# Shaping a nanobody against a FeoA-like protein

The target is the ferrous iron transporter FeoA-like domain-containing protein from Methylophaga.

Target sequence, possibly a single domain: MTDSSLACTLWQLQEGKSAFILATNKDINPILDARIQDLGLGIGEQIRCLCKGPFNGTIVIQVGDCIYSLDPSLAKQIQVIALG

Starting nanobody, numbered sequentially along the chain: QVQLVESGGGLVQAGGSLRLSCAASGYTSSIYIYGWFRQAPGKEREGVAAMNIGRDIPLYADSVKGRFTISRDKGKNTVYLQMDSLKPEDTATYYCAAATADVYGFSFTHWGQGTQVTVSS

The two are predicted to dock like this:
Amino acid sequence: MTDSSLACTLWQLQEGKSAFILATNKDINPILDARIQDLGLGIGEQIRCLCKGPFNGTIVIQVGDCIYSLDPSLAKQIQVIALG
Amino acid sequence: QVQLVESGGGLVQAGGSLRLSCAASGYTSSIYIYGWFRQAPGKEREGVAAMNIGRDIPLYADSVKGRFTISRDKGKNTVYLQMDSLKPEDTATYYCAAATADVYGFSFTHWGQGTQVTVSS
Repeated sequence: MTDSSLACTLWQLQEGKSAFILATNKDINPILDARIQDLGLGIGEQIRCLCKGPFNGTIVIQVGDCIYSLDPSLAKQIQVIALG
Repeated sequence: QVQLVESGGGLVQAGGSLRLSCAASGYTSSIYIYGWFRQAPGKEREGVAAMNIGRDIPLYADSVKGRFTISRDKGKNTVYLQMDSLKPEDTATYYCAAATADVYGFSFTHWGQGTQVTVSS
């Protein structure tokens, strides 16, 4: 794993793993950025992948006491650090 | 600008312990996550442990869980890696890293120079 690949997207987070949010891609879509902010997915927040939805549908995550179901278009825009 | 300086590396026999320290200076209020990484010669750098700031919640790589402990001195901008039950495969250069409040947020953006840990069999 190289320096640029030590992070992955939230979409790539495996079930049962926790990660810290490193960054969001704010340059591509302000609607997605607004959704990220509305969900409390700020830099430094801890998240846990609870499961993956069927048919390439969603990733289900826990952020604090909240559980969200995110589609790939949002989850691929969030960079996280998850250790092995 | 954030600067990170590691210390505490050395040579130790298998089964031994070392404690690494990482002193942070500069704009340390911008740091969101500290991390420890390691790289053996000819191998890719890998994450070992990380800790978010504020909650001090640790994450560990599976290969070090139960043996390594990341901790932080909140008053001194210093993060530690306690490494117990060391194995020869833990031999590597260990790097302290910091993720800061950066819109561009790739991986960790600030890195120390590294400290060598060598575990003899």

All structures and binding outcomes here are computational predictions, and none comes from an assay.

## The CDR loops around target Phe20 and Ile43

The Tyr32Asp/Ile33Asp mutant is predicted to engage the target less strongly than the starting design. In the binder's CDR1, Tyr32 rests against target Ile43 and Ile33 against target Phe20. With aspartates there, no reliable pose emerges, plausibly because short, charged side chains cover these greasy residues poorly.

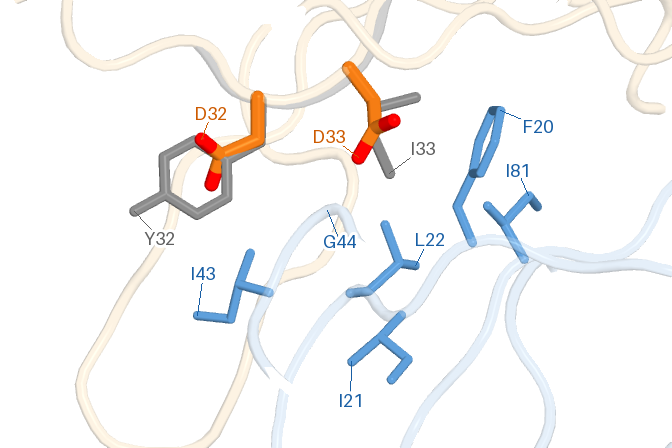
Tyr32Asp/Ile33Asp laid onto the earlier pose near target Phe20 and Ile43, with old side chains gray, new ones orange and target residues blue. The close-ups each come from a single predicted structure, whose polar contacts are dashed; the text goes by what most predictions agree on, which may be fewer bonds.

The predicted outcome of Tyr32Glu/Ile33Trp is essentially no change, so the starting design stays. The binder shifts, Glu32 forms a salt bridge with target Lys26, and Trp33 lies against target Leu22 and Ile43, hydrogen-bonding to the former's backbone. These gains may offset the packing that binder positions 33 and 50 lose on target Phe20.

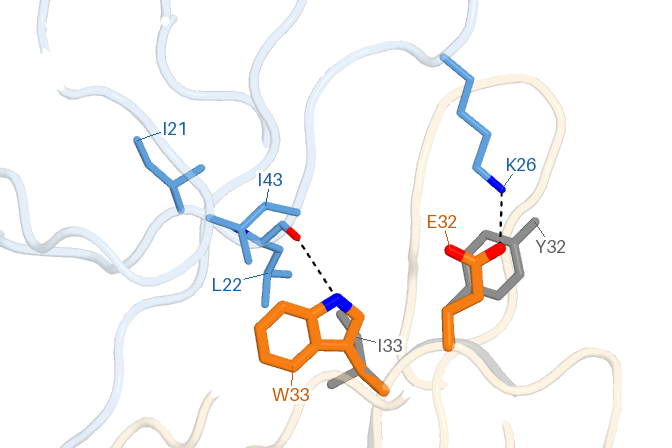
Tyr32Glu/Ile33Trp near target Leu22, Lys26 and Ile43, with the old binder laid onto the new pose.

Against the starting design, Tyr32Trp/Ala50Ile/Phe108Leu likely loses on predicted binding. The original residues touch target Ile43, Phe20 and Ile81, respectively. Their replacements are all hydrophobic, yet the mutant cannot be placed with confidence, which suggests that shape matters too.

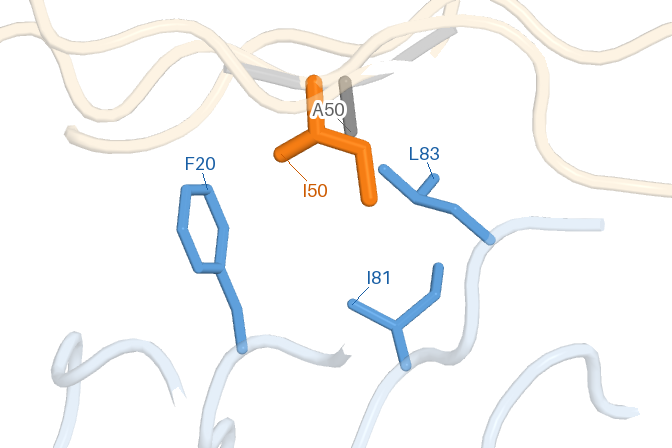
Ala50Ile beside target Phe20, Ile81 and Leu83.

The Ala50Ser/Ile57Leu/Phe106Tyr mutant is expected to bind more weakly than the starting design. Binder Ala50 sits on target Phe20, while Ile57 and Phe106 only graze the surface. Burying a serine hydroxyl could be costly, but there is no dependable pose to check this against.

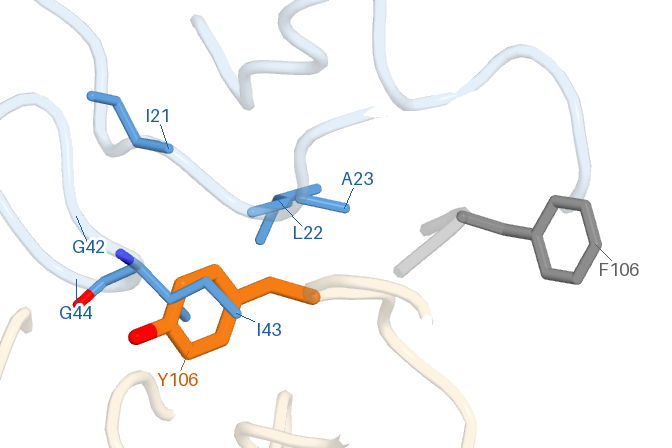
Phe106Tyr overlaid on the earlier pose, near target Leu22, Ala23 and Ile43.

For Ile33Lys/Phe106Tyr, the computed outcome is a loss. Lysine puts a charge where binder Ile33 meets the ring of target Phe20. That looks unfavorable, though the mutant's placement is uncertain and either swap could contribute.

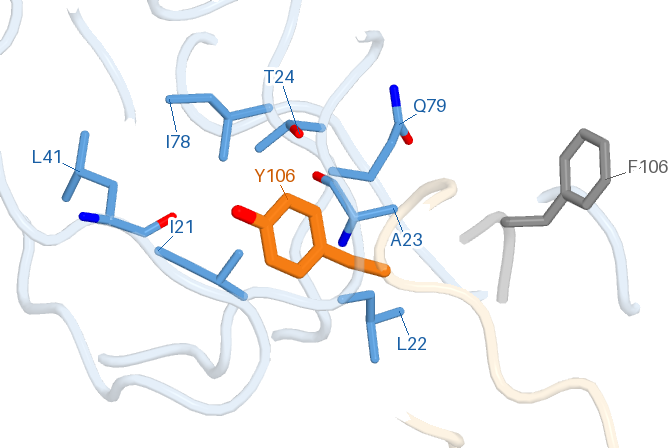
Phe106Tyr overlaid on the earlier pose, near target Leu22, Ala23 and Gln79.

Ala50Glu/Leu59Trp likely trails the starting design in modelled binding. In CDR2, Leu59 spans target Ser18, Ala19, Phe20 and Leu83, and the binder's Ala50 shares the same phenyl ring. No convincing pose results, perhaps because this patch cannot accommodate an added charge and a bulky indole.

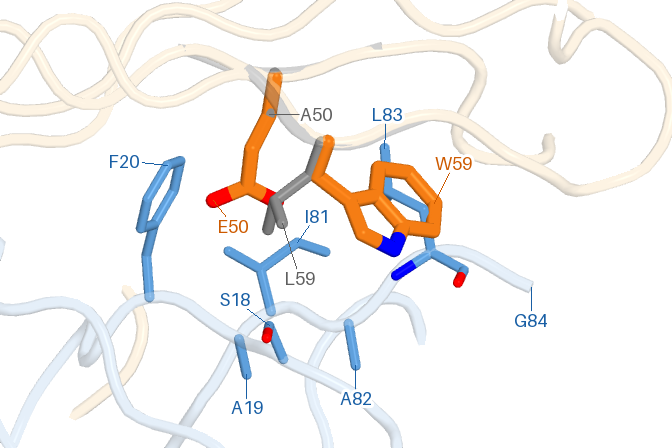
Ala50Glu/Leu59Trp on the earlier pose, with target Ser18, Ala19, Phe20 and Leu83.

The Asn52Asp/Leu59Ile mutant is predicted to hold the target less strongly than the starting design. Both original residues lean on target Phe20. The swaps preserve size but add a charge and move a branch point, and without a trustworthy pose the cause stays open.

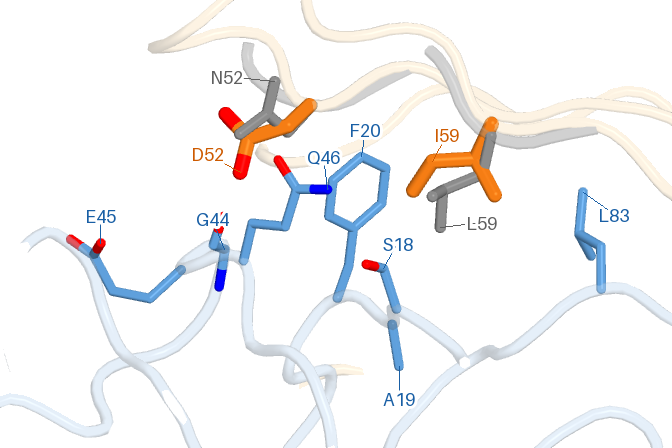
Asn52Asp/Leu59Ile on the earlier pose, with target Phe20, Gly44, Glu45 and Leu83.

## CDR3 and CDR1 around target Leu22

The predicted outcome of Phe106Tyr/Ser107Thr is an improvement, making this the best design so far. Both CDR3 positions previously only skim the target. Now Tyr106 reaches target Met1, and Thr107 settles against target Ala7 and Leu22. Threonine's extra methyl plausibly improves the fit while retaining a hydroxyl, though the swaps share the credit and carry forward together.

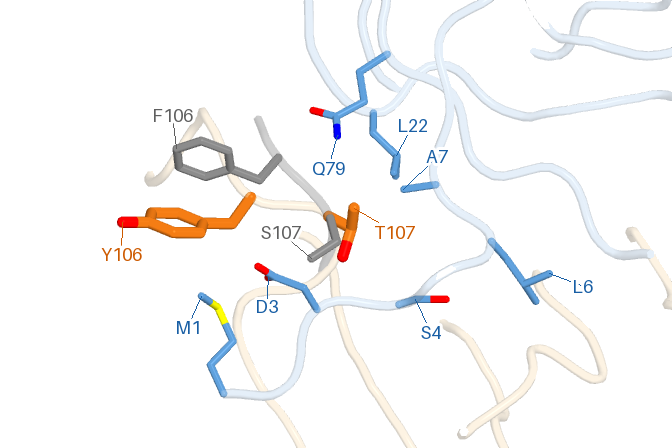
Phe106Tyr/Ser107Thr among target Met1, Leu6, Ala7 and Leu22.

Against the best design so far, Tyr32Phe/Arg55Ser/Thr109Tyr likely wins on computed binding, and all three swaps are kept. Phe32 still covers target Leu22, Ile43 and Gly44, but lacks tyrosine's hydrogen bond to the target backbone. Ser55 gives up a salt bridge with target Glu45. Tyr109 lies against target Leu6 and Leu22, where threonine had no lasting contact.

The pose also shifts, bringing binder Phe37 and Ala50 onto target Ile81 and letting binder Gly47 form a backbone hydrogen bond with target Gly84. Together, the new contacts appear to outweigh those lost.

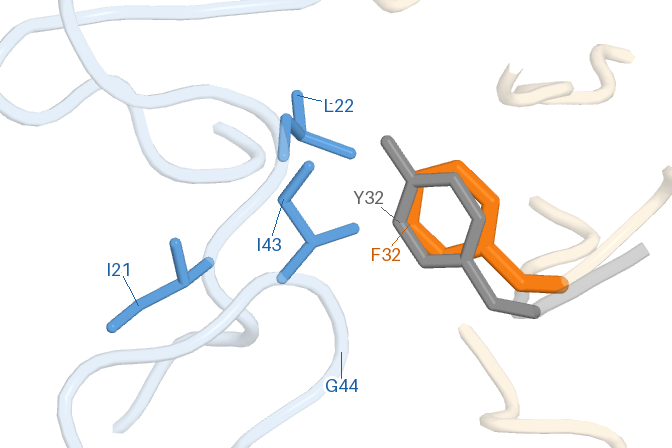
Tyr32Phe beside target Leu22, Ile43 and Gly44.

The Tyr104Phe/Tyr109Asp mutant is predicted to engage far less strongly than the best design so far. In a shifted pose, position 104 goes from brushing target Lys26 to resting on target Thr24, Asn25 and Gln77. Asp109, however, lets go of target Leu6 and Leu22, and losing that hydrophobic contact is a plausible cause.

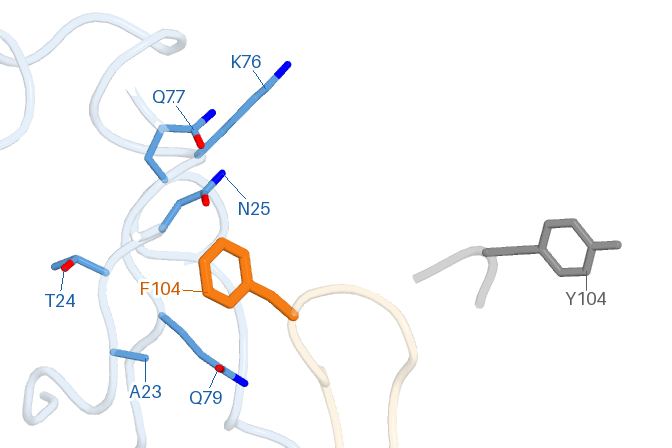
Tyr104Phe near target Thr24, Asn25 and Gln77, with the old binder laid onto the new pose.

## CDR2 and its neighbors along the target's strands

For Ile53Val/Ile57Leu/Pro58Lys/Thr100Ser, the modelled outcome is an improvement, and all four swaps join the best design so far. Leu57 packs against target Phe20, which isoleucine only grazed, and Lys58 just reaches the same ring. Binder positions 53 and 100 make no stable contact before or after. Better coverage of the ring may explain the gain, although no swap is tested alone.

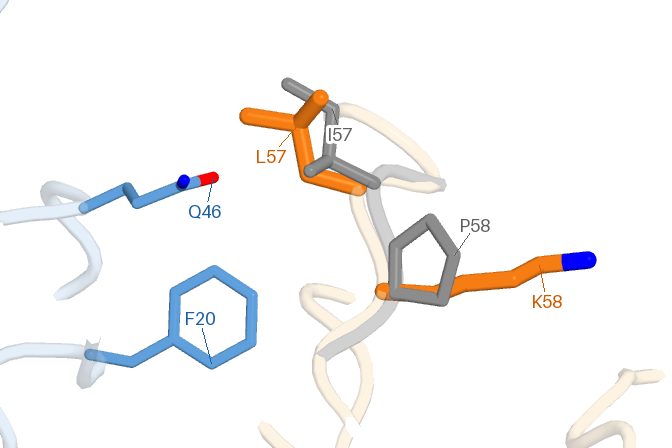
Ile57Leu/Pro58Lys beside target Phe20 and Gln46.

Against that design, Phe32Asp/Ala50Val likely loses heavily on predicted binding. Asp32 abandons the patch formed by target Leu22, Ile43 and Gly44. Val50 keeps target Phe20 but loses target Ile81. A new contact between binder Ala101 and target Ile43 apparently cannot replace so much nonpolar packing.

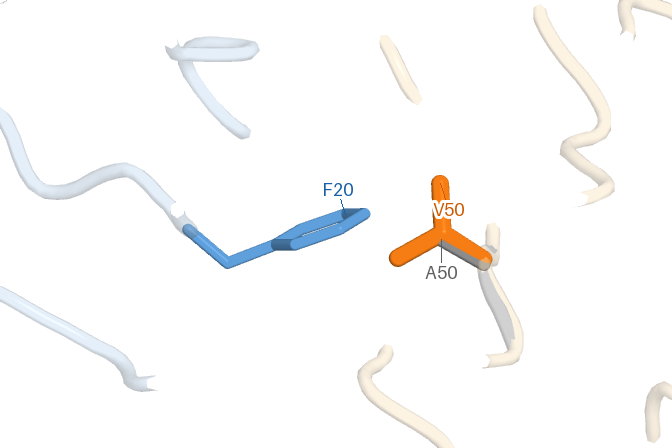
Ala50Val beside target Phe20, with the old binder laid onto the new pose.

The Leu57Ser/Leu59Phe/Tyr104Asn/Tyr109His mutant is expected to bind far more weakly than the best design so far. It replaces both binder leucines on target Phe20, along with the tyrosine covering target Asp3, Leu6 and Leu22. No reliable pose is found, possibly because separate hydrophobic patches are disturbed at once.

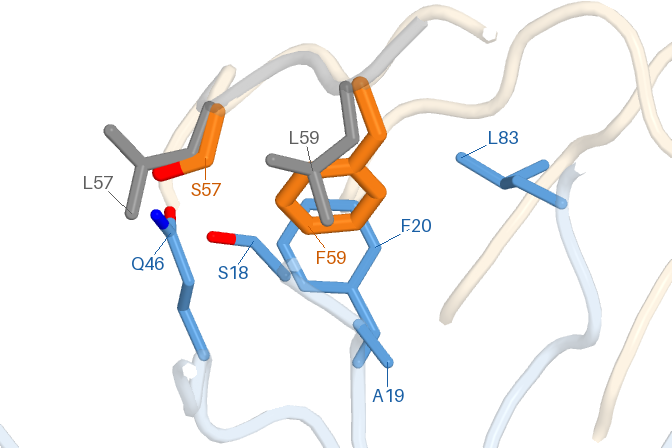
Leu57Ser/Leu59Phe on the earlier pose, with target Ser18, Ala19, Phe20 and Gln46.

The computed outcome of Val53Ala/Asp56Gly/Leu57Thr/Ala99Met is a large loss. The contacts do not readily explain it: Thr57 keeps target Phe20 and adds target Gln46, while Met99 reaches target Ile81. Binder Ile33 does slip off target Leu22, and glycine might loosen CDR2, but neither is an established cause.

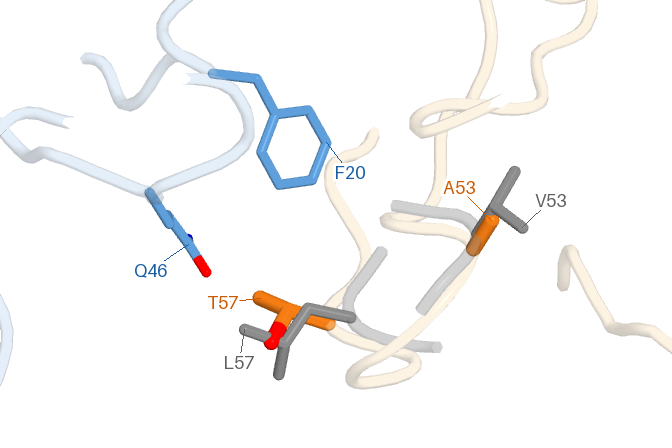
Val53Ala/Leu57Thr with target Phe20 and Gln46.

## The CDR3 rim and the residues facing target Phe20

Ala50Gly/Tyr104Arg/Tyr106Glu likely ties on predicted binding with the best design so far, and is not carried forward. Gly50 only skims target Phe20 and Ile81, where alanine sat closely. Arg104 brushes target Lys26 much as tyrosine did, while Glu106 loses contact with that lysine despite its opposite charge. The lost packing seems dispensable in this combination.

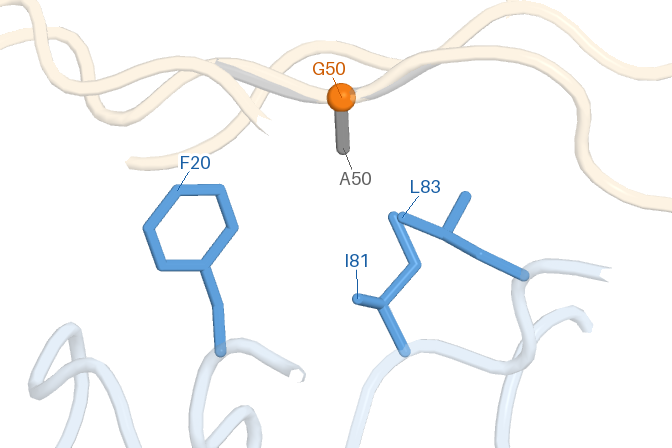
Ala50Gly near target Phe20, Ile81 and Leu83.

The Phe32Thr/Met51Val/Leu59Ile/Tyr106Lys mutant is modelled to engage far less strongly than the best design so far. Binder position 51 remains marginal, and Ile59 keeps leucine's contacts while adding target Leu83. The likelier trouble lies elsewhere: Thr32 retains only a glancing touch on target Ile43, and Lys106 loses contact with the like-charged target Lys26.

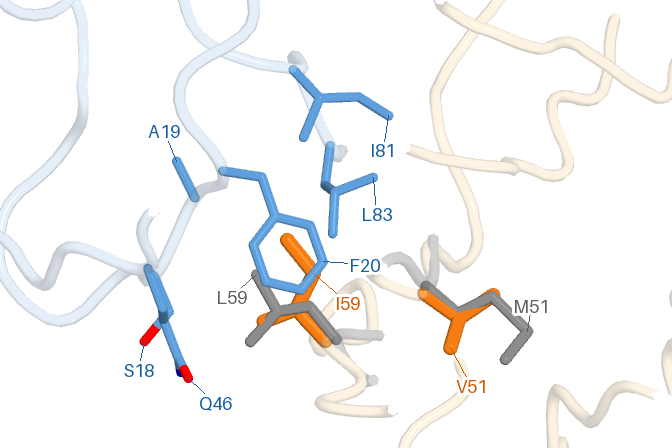
Met51Val/Leu59Ile with target Ser18, Ala19, Phe20 and Leu83.

For Ile33Met/Ala50Trp/Gly105Gln, the predicted result is a steep loss. Met33 preserves contact with target Phe20 and Leu22, and the binder's Gln105 stays peripheral. Trp50 even adds target Leu83 and a hydrogen bond to the backbone of target Ala82. Binder Phe37 comes off target Ile81, hinting at crowding, but the contacts alone do not account for the drop.

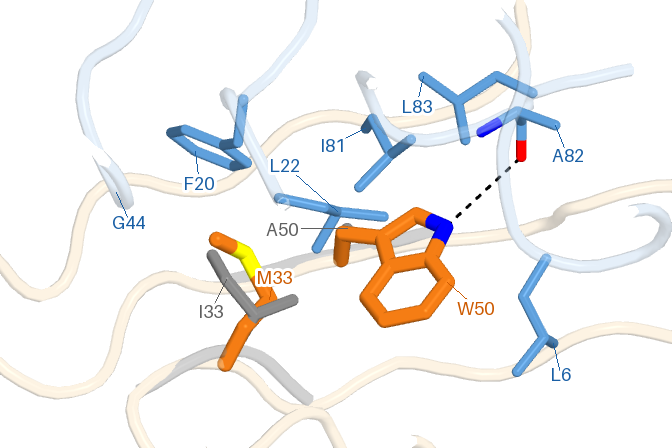
Ile33Met/Ala50Trp among target Phe20, Leu22, Ile81, Ala82 and Leu83.

## CDR3 beside the target's N-terminus

Against the best design so far, Asn52Ser/Thr107Ser/Tyr109Asn likely loses by a wide margin in computed binding. Ser52 preserves asparagine's contacts with target Phe20 and Gly44. As the pose shifts, Ser107 trades packing and a backbone hydrogen bond at target Leu22 for contact with target Leu6. Asn109 leaves target Asp3, Leu6 and Leu22 and scarcely reaches the N-terminus. The smaller CDR3 side chains probably leave the leucines poorly covered.

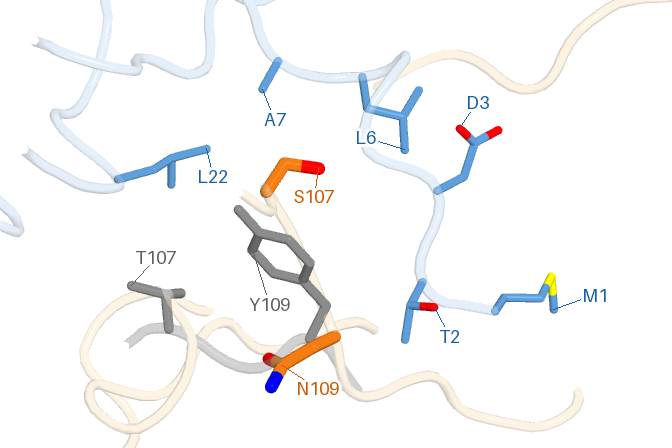
Thr107Ser/Tyr109Asn near target Met1, Leu6 and Leu22, with the old binder laid onto the new pose.

## The whole interface

The best design overall carries Tyr32Phe/Ile53Val/Arg55Ser/Ile57Leu/Pro58Lys/Thr100Ser/Phe106Tyr/Ser107Thr/Thr109Tyr. It is predicted to bind far better than the starting nanobody, with a confidently modelled interface.

Final sequence: QVQLVESGGGLVQAGGSLRLSCAASGYTSSIFIYGWFRQAPGKEREGVAAMNVGSDLKLYADSVKGRFTISRDKGKNTVYLQMDSLKPEDTATYYCAAASADVYGYTFYHWGQGTQVTVSS

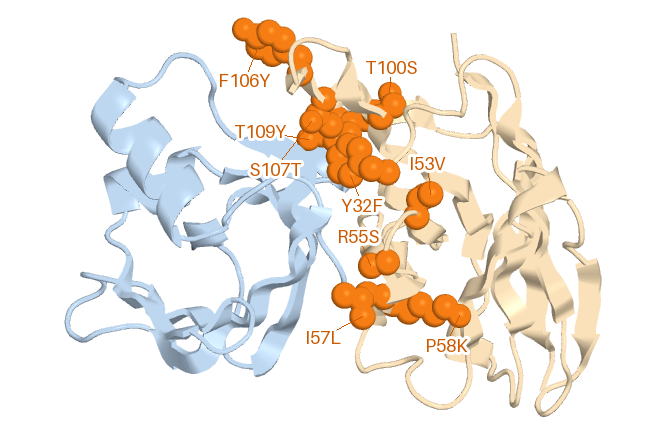
The final complex, with the target pale blue, the binder pale orange and side chains that differ from the start as orange spheres.

The predictions favor close-fitting hydrophobic coverage of target Leu6, Phe20, Leu22, Ile43 and Ile81. Because every mutant combines swaps, the preferences at individual positions are inferences.

Around target Leu22, they favor aromatic rings at binder positions 32 and 109, with Ile33 alongside and Thr107 supplying both packing and a hydrogen bond. Around target Phe20, they favor binder leucines at 57 and 59, asparagine at 52 and a very small residue at 50. Glycine there appears in a tie, whereas everything larger than alanine appears in a loss.

The favored pose also uses the nanobody's framework. Its Phe37, Arg45, Tyr95 and Trp111 gather around the target's N-terminal segment, its Gly47 pairs with the backbone of target Ala82 and Gly84, and its Asp62 forms a salt bridge with target Lys17.

The predictions argue against small polar residues at binder positions 32 and 109, charge at 33 and bulk at 50. They also give little reason to chase extra salt bridges at the expense of packing: one gained in CDR1 accompanies only a tie, while one lost from CDR2 accompanies an improvement.